Fitting a helical minibinder to the strands and loop of a metallo-hydrolase

A protein surface that mixes greasy side chains with positive charges poses an awkward problem: a binder has to cover the hydrocarbon without stranding the charges away from water. The site here, on an M20/M25/M40 family metallo-hydrolase from Phycisphaerae, was such a mixture, with isoleucine, valine and leucine lying among arginines and a lysine. All structures and binding effects described below were computed, and none was measured.

Target sequence: MKYLREVCAIPTAPFLEGRVVEYVRRFVARHRALRMSADRHGNLLIVLPGQQGSRGRWVFVAHMDHPGMHARRMIGRNVVEAEFRGYVLAEYLAGAPVRFFDGKREIAGRVLRVTAVESNGRASLLLAKVRDEVPPASLGMLDFPEACERNGLFMSRACDDLAGVATCLAMLDRLCADPPRATIAVLLTRAEEGGLVGAMAAAVRPSLLRRTDRIISLEASSVQPYAPLGGGPIIRVGDRLSIFNSALTCFLTEQAEALKTRRHGFRYQRALMPGGVCEATVFDAYGFQAAAMCLALGNYHNMDTTHRRAGAEYVNAADWRHLVDLCEAVARNAHAYTGNHRNLRRQLESRYNRLKENLTLYPIPLPAGACRRRV

Starting 63-residue binder: HKLTEGEVFDKFFDYADDILDQGYIPDEDDLDKFYKKYGLGDDPRDAELYLTHKDYIKILKNQ

Structure prediction before any mutation:
């Protein structure tokens, strides 16, 4: 819970992820086994070297941003014009509380009016009344209570995808204490909410990633009736645009089933989560072996659809703990992954071998010329 | 000389604050009086400002 609470409290927005980067730098500094590098675009790679020479290391991915604002200019003493980045429908922003961050100063305000709306209905520019001057380029967020846990729900300004970042760090913390055989890495990306920009930069001309990497994207995805809060972490079989790697998805499922057998109360789900496009689609489209896991998310992108206003995002706290458990299990068993459906074939062959003689014993008539038959 | 957008906001918030200090919440009639006083309302900029100030009055009413 420490990582979830601390990470989800960090102010962030597309292209303004520096505070998350600083938290991650401090985390890596506390763990001697970790090695950190960055590409020229500011994506971060954190590597925990394996016990053997690495062949197809495993890379968990999360993005460091959340829909948010970039202050442009002051209009008079108490109005800021700000660009809004990320998908939030304009109708949810009327009168919404906002907060801008200038060094250690925090400047509260409220949305006065959305002044530009894109063709998909998202807000792109707004005016907010603010208590004090907001310098140009200041980070802004929709302003909700600091990260807290209430009635089994963890609520924050942002769970998407700071909960994914928190999962990665919690997993690495556990793995550093007793390193697995496989090389495990975490890729933290920029500006996913700006249009998958960081993931694209990492995939188009890879400098941090290798072609043999097994990529597991972590997200928070809008809750669905068939994938409820409290049902456990979701092995995401696809998003709106893509279906993810079958062999990796089966491997994730095998690890989740093994945990379900070992751990009383462990739950997981497997579902298509079609509400948006995630970073696994980028990596899949650019030739990487990619799969995904996510948390069911309430008030997706701060949109409270019940009350038609901005609201805090929330996840089930146990779902997050079980996602960390599942990520750890995947990492510790990664060396057993064969890159194919070997275990599935064995399972299918077991039943086939018991019954295959019945195909001969109970023949059906065949079309003329279909194949040679014994009379 | 026509007031800048910033000058209009500054004067309107001062005006609204004076009404609030008297124990009242500004309404559309107060907004119309403000616009008449400063000769606002004839062009697209002033129309957008009017809508913005009207939305602010709604925010005050919902507090």
């Amino acid at each position: 819970m420490k990582y979830l609470r601390e990470v989800c409290a960090i102010p962030t927005a597309p292209f303004l992820e520096g505070r998350v980067v600083e938290y991650v730098r401090r985390f890596v500094a506390r763990h001697r086994a970790l090695r950190m590098s960055a590409d020229r675009h500011g994506n971060l790679l954190i590597v925990l070297p394996g016990q053997q020479g690495s062949r197809g290391r495993w890379v968990f991915v999360a993005h460091m941003d959340h829909p948010g604002m970039h202050a442009r200019r002051m209009i008079g003493r108490n109005v800021v014009e700000a660009e809004f980045r990320g998908y939030v429908l304009a109708e949810y922003l009327a009168g919404a509380p906002v907060r801008f961050f200038d060094g250690k100063r925090e400047i509260a305000g409220r949305v006065l009016r959305v002044t530009a709306v894109e063709s998909n209905g998202r807000a792109s520019l707004l005016l907010a009344k603010v208590r004090d001057e907001v310098p140009p380029a200041s980070l802004g967020m929709l302003d909700f209570p600091e990260a807290c846990e209430r009635n089994g729900l963890f609520m924050s300004r942002a769970c998407d995808d700071l909960a994914g970042v928190a999962t990665c760090l919690a997993m690495l913390d556990r793995l550093c204490a007793d390193p697995p055989r496989a090389t495990i890495a975490v890729l933290l990306t920029r500006a996913e909410e700006g249009g998958l920009v960081g993931a694209m930069a990492a995939a188009v001309r890879p400098s941090l990633l290798r072609r043999t990497d097994r990529i597991i994207s972590l997200e928070a995805s809008s809750v669905q009736p068939y994938a409820p809060l409290g049902g456990g972490p979701i092995i995401r079989v696809g998003d709106r645009l893509s279906i993810f790697n079958s062999a990796l998805t089966c491997f994730l499922t095998e690890q989740a089933e093994a945990l379900k057998t070992r751990r009383h109360g462990f739950r997981y789900q497997r579902a298509l989560m079609p509400g948006g496009v995630c970073e696994a689609t980028v990596f899949d489209a650019y030739g990487f072996q990619a799969a995904a896991m996510c948390l069911a998310l309430g008030n997706y992108h701060n949109m409270d659809t019940t009350h038609r206003r901005a609201g805090a995002e929330y996840v089930n706290a146990a779902d997050w703990r079980h996602l960390v458990d599942l990520c750890e299990a995947v990492a510790r068993n990664a060396h057993a992954y064969t890159g194919n459906h070997r275990n599935l074939r064995r399972q299918l062959e077991s039943r086939y071998n018991r019954l295959k003689e019945n195909l001969t014993l109970y023949p059906i008539p065949l079309p003329a010329g279909a194949c040679r038959r014994r009379v | 000389h026509k007031l800048t957008e910033g000058e209009v906001f500054d004067k309107f918030f001062d005006y609204a604050d004076d009404i609030l200090d008297q124990g009242y919440i500004p309404d559309e009639d107060d907004l119309d009086k403000f616009y008449k006083k400063y000769g606002l309302g004839d062009d697209p900029r002033d129309a957008e400002l009017y809508l913005t100030h009207k939305d602010y009055i709604k925010i005050l009413k919902n507090q």

In the starting model, the binder's first helix laid Phe9 and Phe13 against target strand residues, including Val79, while its Asp10 and Asp14 paired with Arg77 in a target loop. The third helix ran past the target's Leu112 and Arg113. A script made each mutant from the incumbent, the best design up to that point.

1. Changing Leu51 to Ile, in the third helix, was predicted to weaken binding greatly. Leucine had rested against the target's Arg113, but the mutant had no reliable bound arrangement. Isoleucine branches closer to the backbone, which can alter packing, though the contacts did not explain so large an effect.

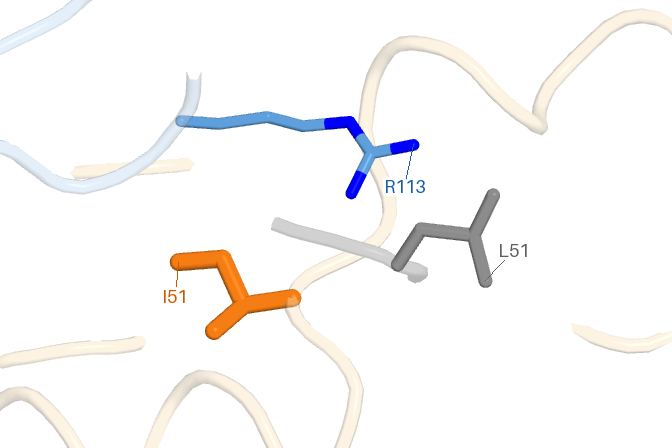
Leu51 to Ile is overlaid on the incumbent's pose beside target Arg113, with the old side chain gray, the new one orange and target residues blue. Dashes in these pictures mark polar contacts in a single prediction; the text follows the consensus of the predictions, so the two can differ.

2. The combination of Tyr35 to Glu, Leu51 to Ile and Asp55 to Asn was favored by the calculation, and all three edits were carried forward. Position 35, in the second helix, had no lasting target contact before or after. Ile51 packed on the target's Arg113 as leucine had, so isoleucine was acceptable in this company. Position 55 traded a salt bridge with Arg113 for a hydrogen bond to the target's Leu112 backbone, a natural job for an amide. Nearby, binder Tyr56 gained a hydrogen bond to Lys129 and Ile59 reached Arg110, while Thr52 stopped packing on Arg113. No single edit could be credited.

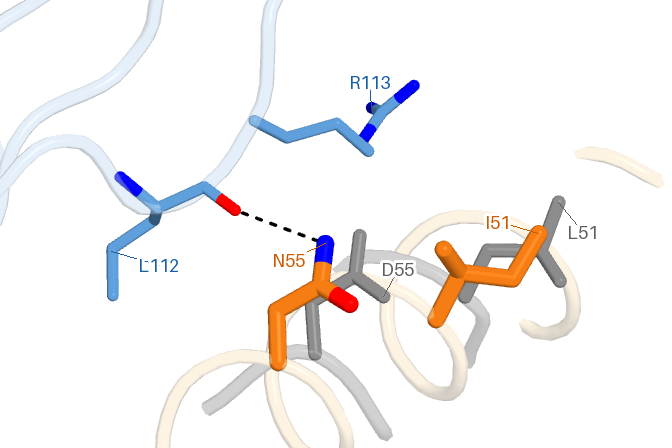
Asp55 to Asn and Leu51 to Ile are shown with target Leu112 and Arg113.

3. Glu48 to Ser, also in the third helix, was disfavored by the calculation. Glutamate had packed against the target's Arg113 and formed a salt bridge with it, whereas serine offered only a hydrogen bond from its backbone. Binder Tyr56 also lost its bond to Lys129. Giving up the charge pair was a plausible cost in this setting.

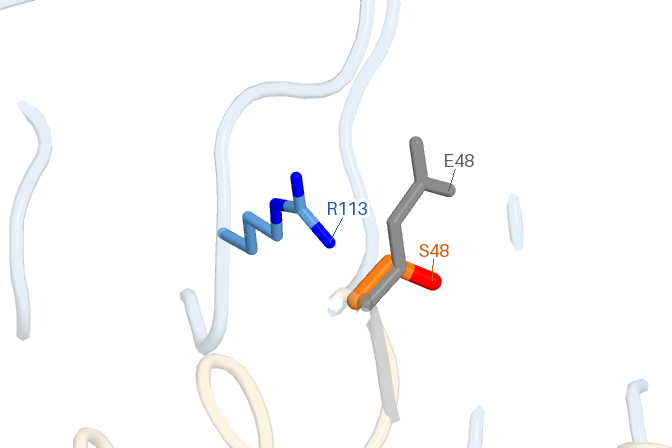
Glu48 to Ser appears next to target Arg113.

4. Together, Glu48 to Lys, Tyr56 to Phe and Ile59 to Glu were predicted to weaken binding sharply. No convincing complex emerged. Along the third helix, the edits put a positive charge where the target's Arg113 had found an acid, removed the hydroxyl that bonded to Lys129, and charged a side chain that had packed on Gly95 and Arg110. Any of these might have contributed.

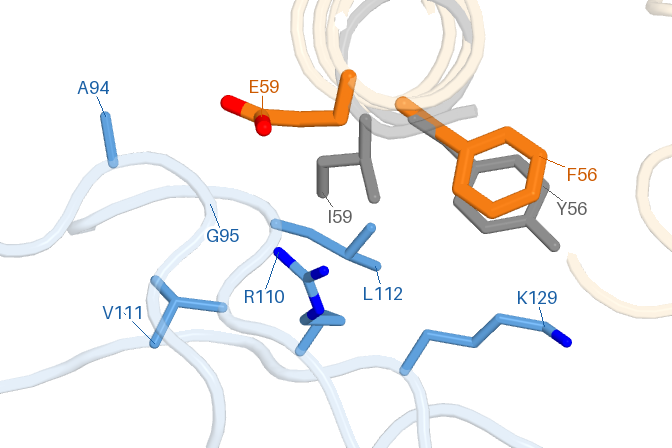
Tyr56 to Phe and Ile59 to Glu are overlaid on the incumbent's pose near target Gly95, Arg110, Leu112 and Lys129.

5. The calculation strongly disfavored Gly6 to Phe, Phe13 to Val and Tyr56 to His as a set, leaving the binder's placement uncertain. Gly6, in the first helix, had only grazed the target's Ile75 and Gly76, and a ring there may have been crowded. Phe13 had covered Val79 and Lys129, and Tyr56 had covered Leu112 and Lys129; both replacements offered less nonpolar surface.

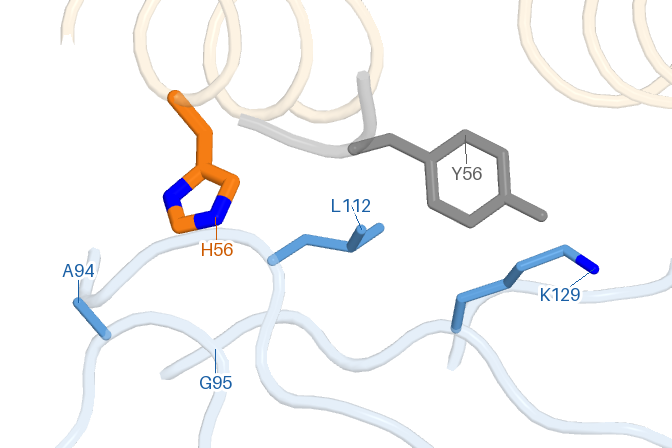
Tyr56 to His is overlaid on the incumbent's pose among target Ala94, Gly95, Leu112 and Lys129.

6. With Gly6 to Ser, Phe13 to Trp and Thr52 to Phe, predicted binding was much weaker, and no dependable pose was found. Each edit added bulk at the interface. Thr52, in the third helix, had touched the target's Leu112 and hydrogen-bonded to Arg113, a dual role that a phenyl ring could not play. Crowding was a possible cause, but it could not be pinned on one position.

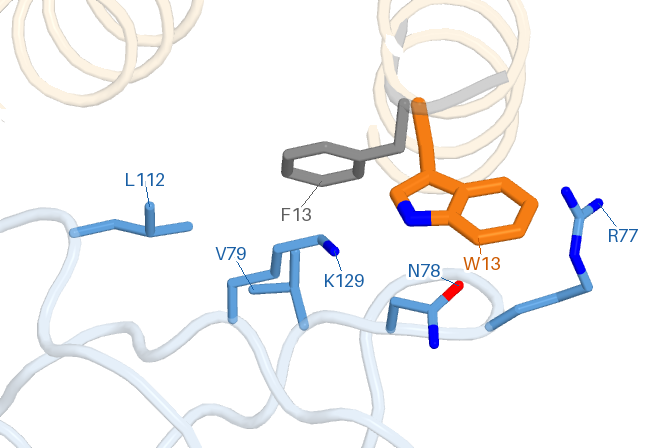
Phe13 to Trp is overlaid on the incumbent's pose near target Arg77, Val79, Leu112 and Lys129.

7. Asp10 to Lys, Phe13 to Leu and Asp14 to Ser, all in the first helix, were heavily disfavored by the calculation. The binder no longer docked convincingly. Both aspartates had formed salt bridges with the target's Arg77, and Asp10 had also bonded to its backbone. The mutant probably faced repulsion from that arginine, although it had lost the ring at position 13 as well.

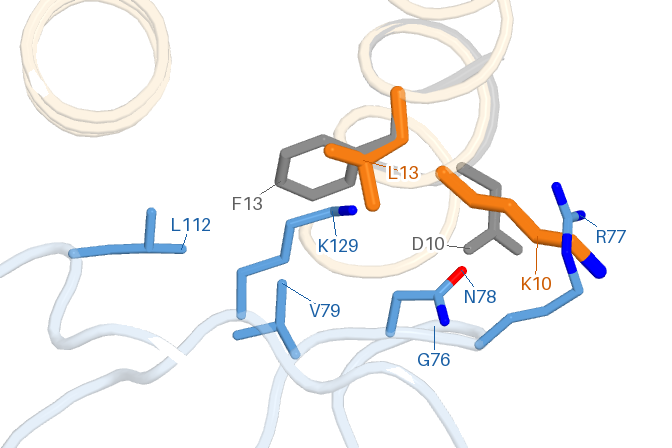
Phe13 to Leu and Asp10 to Lys are overlaid on the incumbent's pose near target Gly76, Arg77, Val79 and Lys129.

8. Phe13 to Val, made alone, was predicted to weaken binding severely. The packing on the target's Val79 and Lys129 gave way to an uncertain pose. A phenyl ring can span a valine and the hydrocarbon stem of a lysine, and the short replacement presumably could not. This edit by itself could have accounted for the outcome of mutant 5.

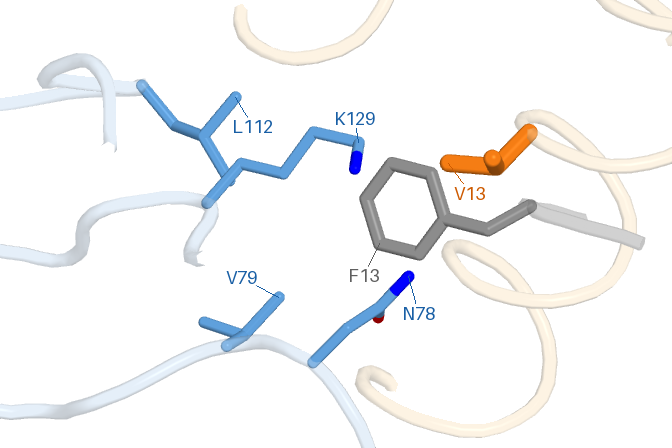
Phe13 to Val is shown with target Asn78, Val79, Leu112 and Lys129.

9. A mutant carrying Phe9 to Trp, Asp14 to Thr and Thr52 to Ala was strongly disfavored by the calculation. Trp9 kept the target's Val79 but exchanged Ile75 for Leu112, Thr14 lost Arg77, and Ala52 merely packed on Arg113. Elsewhere, binder Glu5 picked up Arg113 and Leu127, and Phe13 reached Leu112, but Asp10 lost its salt bridge and Asn55 its backbone bond. The binder seemed to have shifted, with new contacts that did not repay the old.

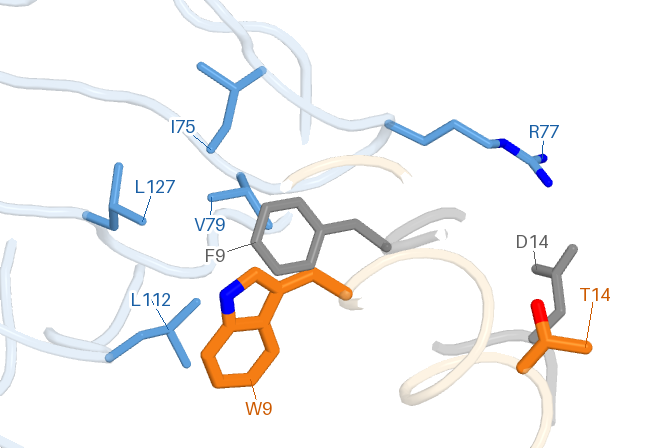
Phe9 to Trp and Asp14 to Thr are shown with target Ile75, Arg77, Val79, Leu112 and Leu127.

10. Glu5 to Lys, Phe9 to His and Asn55 to Ser brought a large predicted weakening of binding, with no trustworthy pose. In the first helix, Glu5 had leaned on the target's Ile75, and Phe9 on Ile75 and Val79. Polar histidine was likely a poor match for that greasy patch, and serine may have been too short to reach the Leu112 backbone.

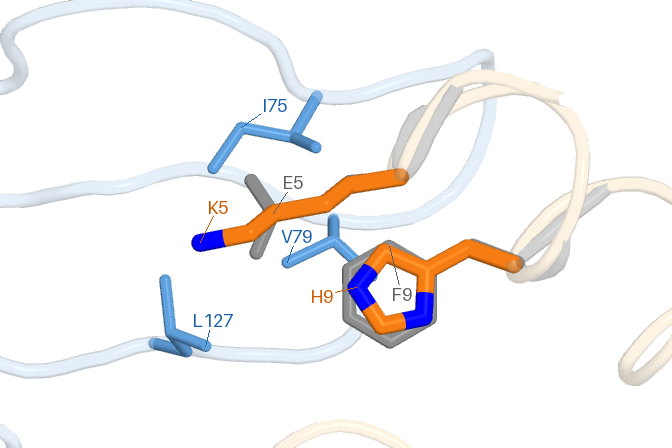
Phe9 to His and Glu5 to Lys appear with target Ile75, Val79 and Leu127.

11. Phe9 to Val, Thr52 to Trp and Gln63 to Tyr were jointly predicted to make binding far weaker. The model could not settle on a complex. Valine shrank the side chain covering the target's Ile75 and Val79, while tryptophan greatly enlarged the one beside Leu112 and Arg113. Both seemed likelier causes than the edit to terminal Gln63, which had only brushed Arg110.

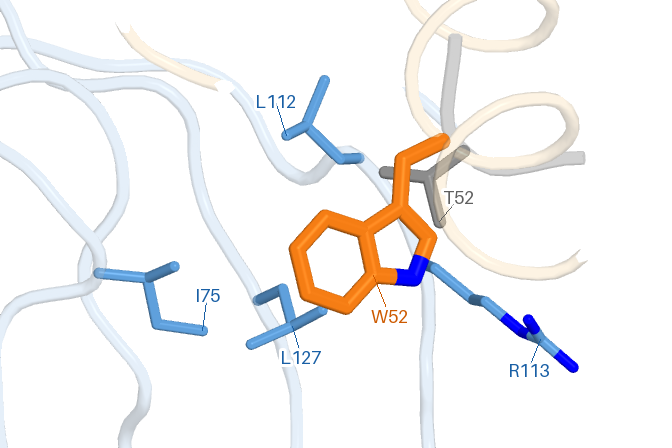
Thr52 to Trp is shown among target Ile75, Leu112, Arg113 and Leu127.

12. Tyr50 to Arg, in the third helix, was predicted to strengthen binding, and this mutant became the incumbent. Neither side chain made a persistent target contact, and binder Tyr56 even lost its hydrogen bond to Lys129, so the contacts did not explain the gain. Arginine suits helices and exposed surfaces, and may have helped the binder's own fold.

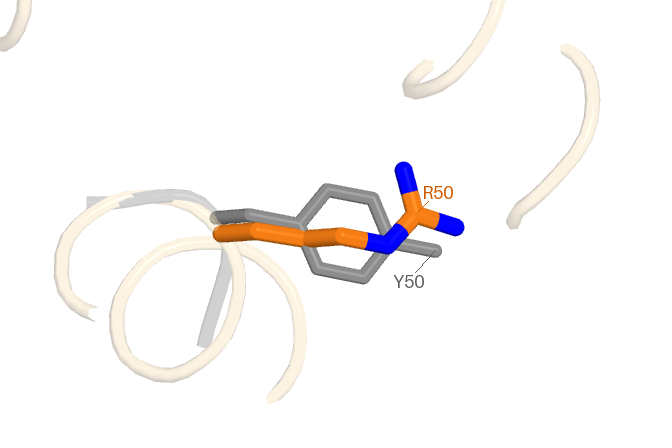
Tyr50 to Arg is shown with no target residue near enough to draw.

13. The calculation disfavored Phe9 to Trp, Tyr56 to Trp and Ile59 to Tyr by a wide margin, and gave no credible pose. Phe9 had packed on the target's Ile75, Val79 and Leu127, Tyr56 on Leu112 and Lys129, and Ile59 on Gly95 and Arg110. Enlarging all of them may have held the helices off the surface.

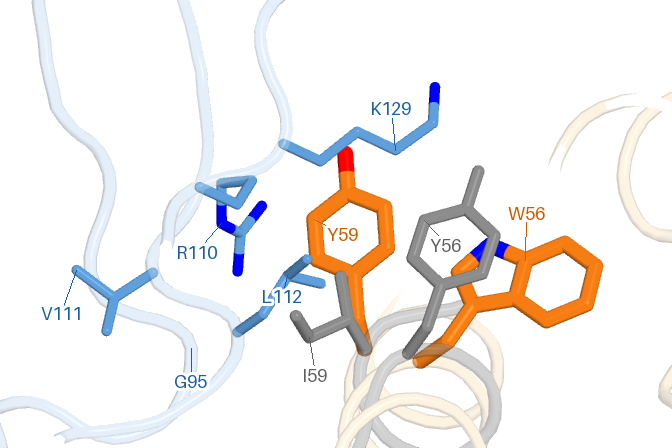
Ile59 to Tyr and Tyr56 to Trp are overlaid on the incumbent's pose near target Gly95, Arg110, Leu112 and Lys129.

14. Pro44 to Glu, Glu48 to Ser and Lys54 to Leu left predicted binding essentially unchanged, and the incumbent stayed. Positions 44 and 54, in the third helix, had no stable target contact in either form. Ser48 gave up the salt bridge to the target's Arg113 but hydrogen-bonded to it through both backbone and side chain. That bonding, or the accompanying edits, may have offset the cost seen in mutant 3.

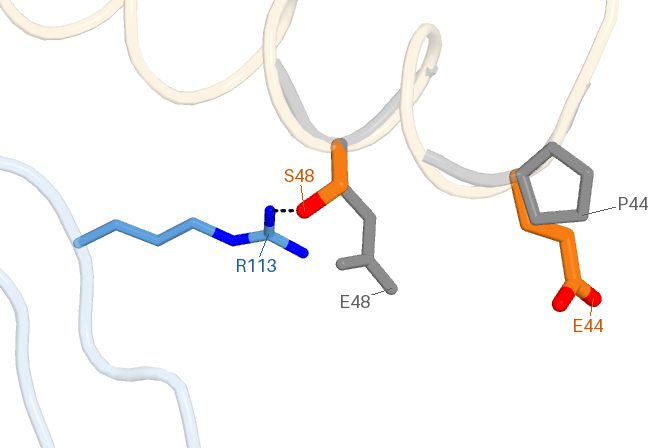
Glu48 to Ser and Pro44 to Glu are shown with target Arg113.

The best design overall was mutant 12, which carried Tyr35 to Glu, Tyr50 to Arg, Leu51 to Ile and Asp55 to Asn. The calculation favored it greatly over the start and modelled its interface with confidence.

Final sequence: HKLTEGEVFDKFFDYADDILDQGYIPDEDDLDKFEKKYGLGDDPRDAELRITHKNYIKILKNQ

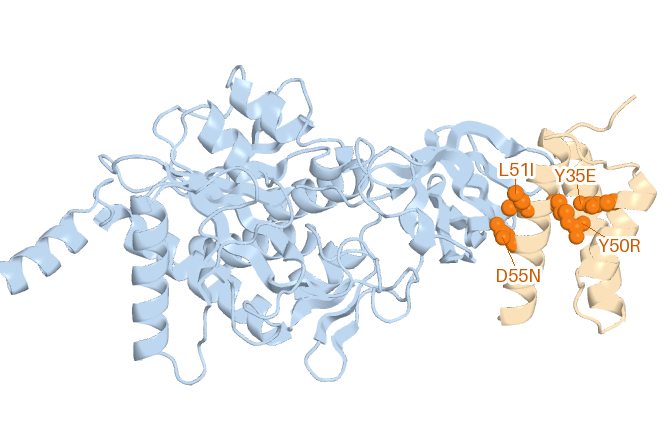
The final complex is shown with the target pale blue, the binder pale orange and side chains differing from the start as orange spheres.

For this target, the predictions favored phenylalanine at binder positions 9 and 13, covering Ile75, Val79, Leu127 and the stem of Lys129, with acids at 10 and 14 facing Arg77. On the third helix they favored Glu48, Ile51 and a small, polar Thr52 around the target's Arg113, an amide at 55 for the Leu112 backbone, and Tyr56 and Ile59 for packing. Serine could stand in at 48 in one setting. Phe13 had the most direct support, since most other positions were changed only in groups. The changes to avoid, by these predictions, were shrinking Phe13 and combinations that enlarged interface side chains or replaced the acids facing arginines with lysine. Positions away from the interface also deserved attention, as Arg50 showed.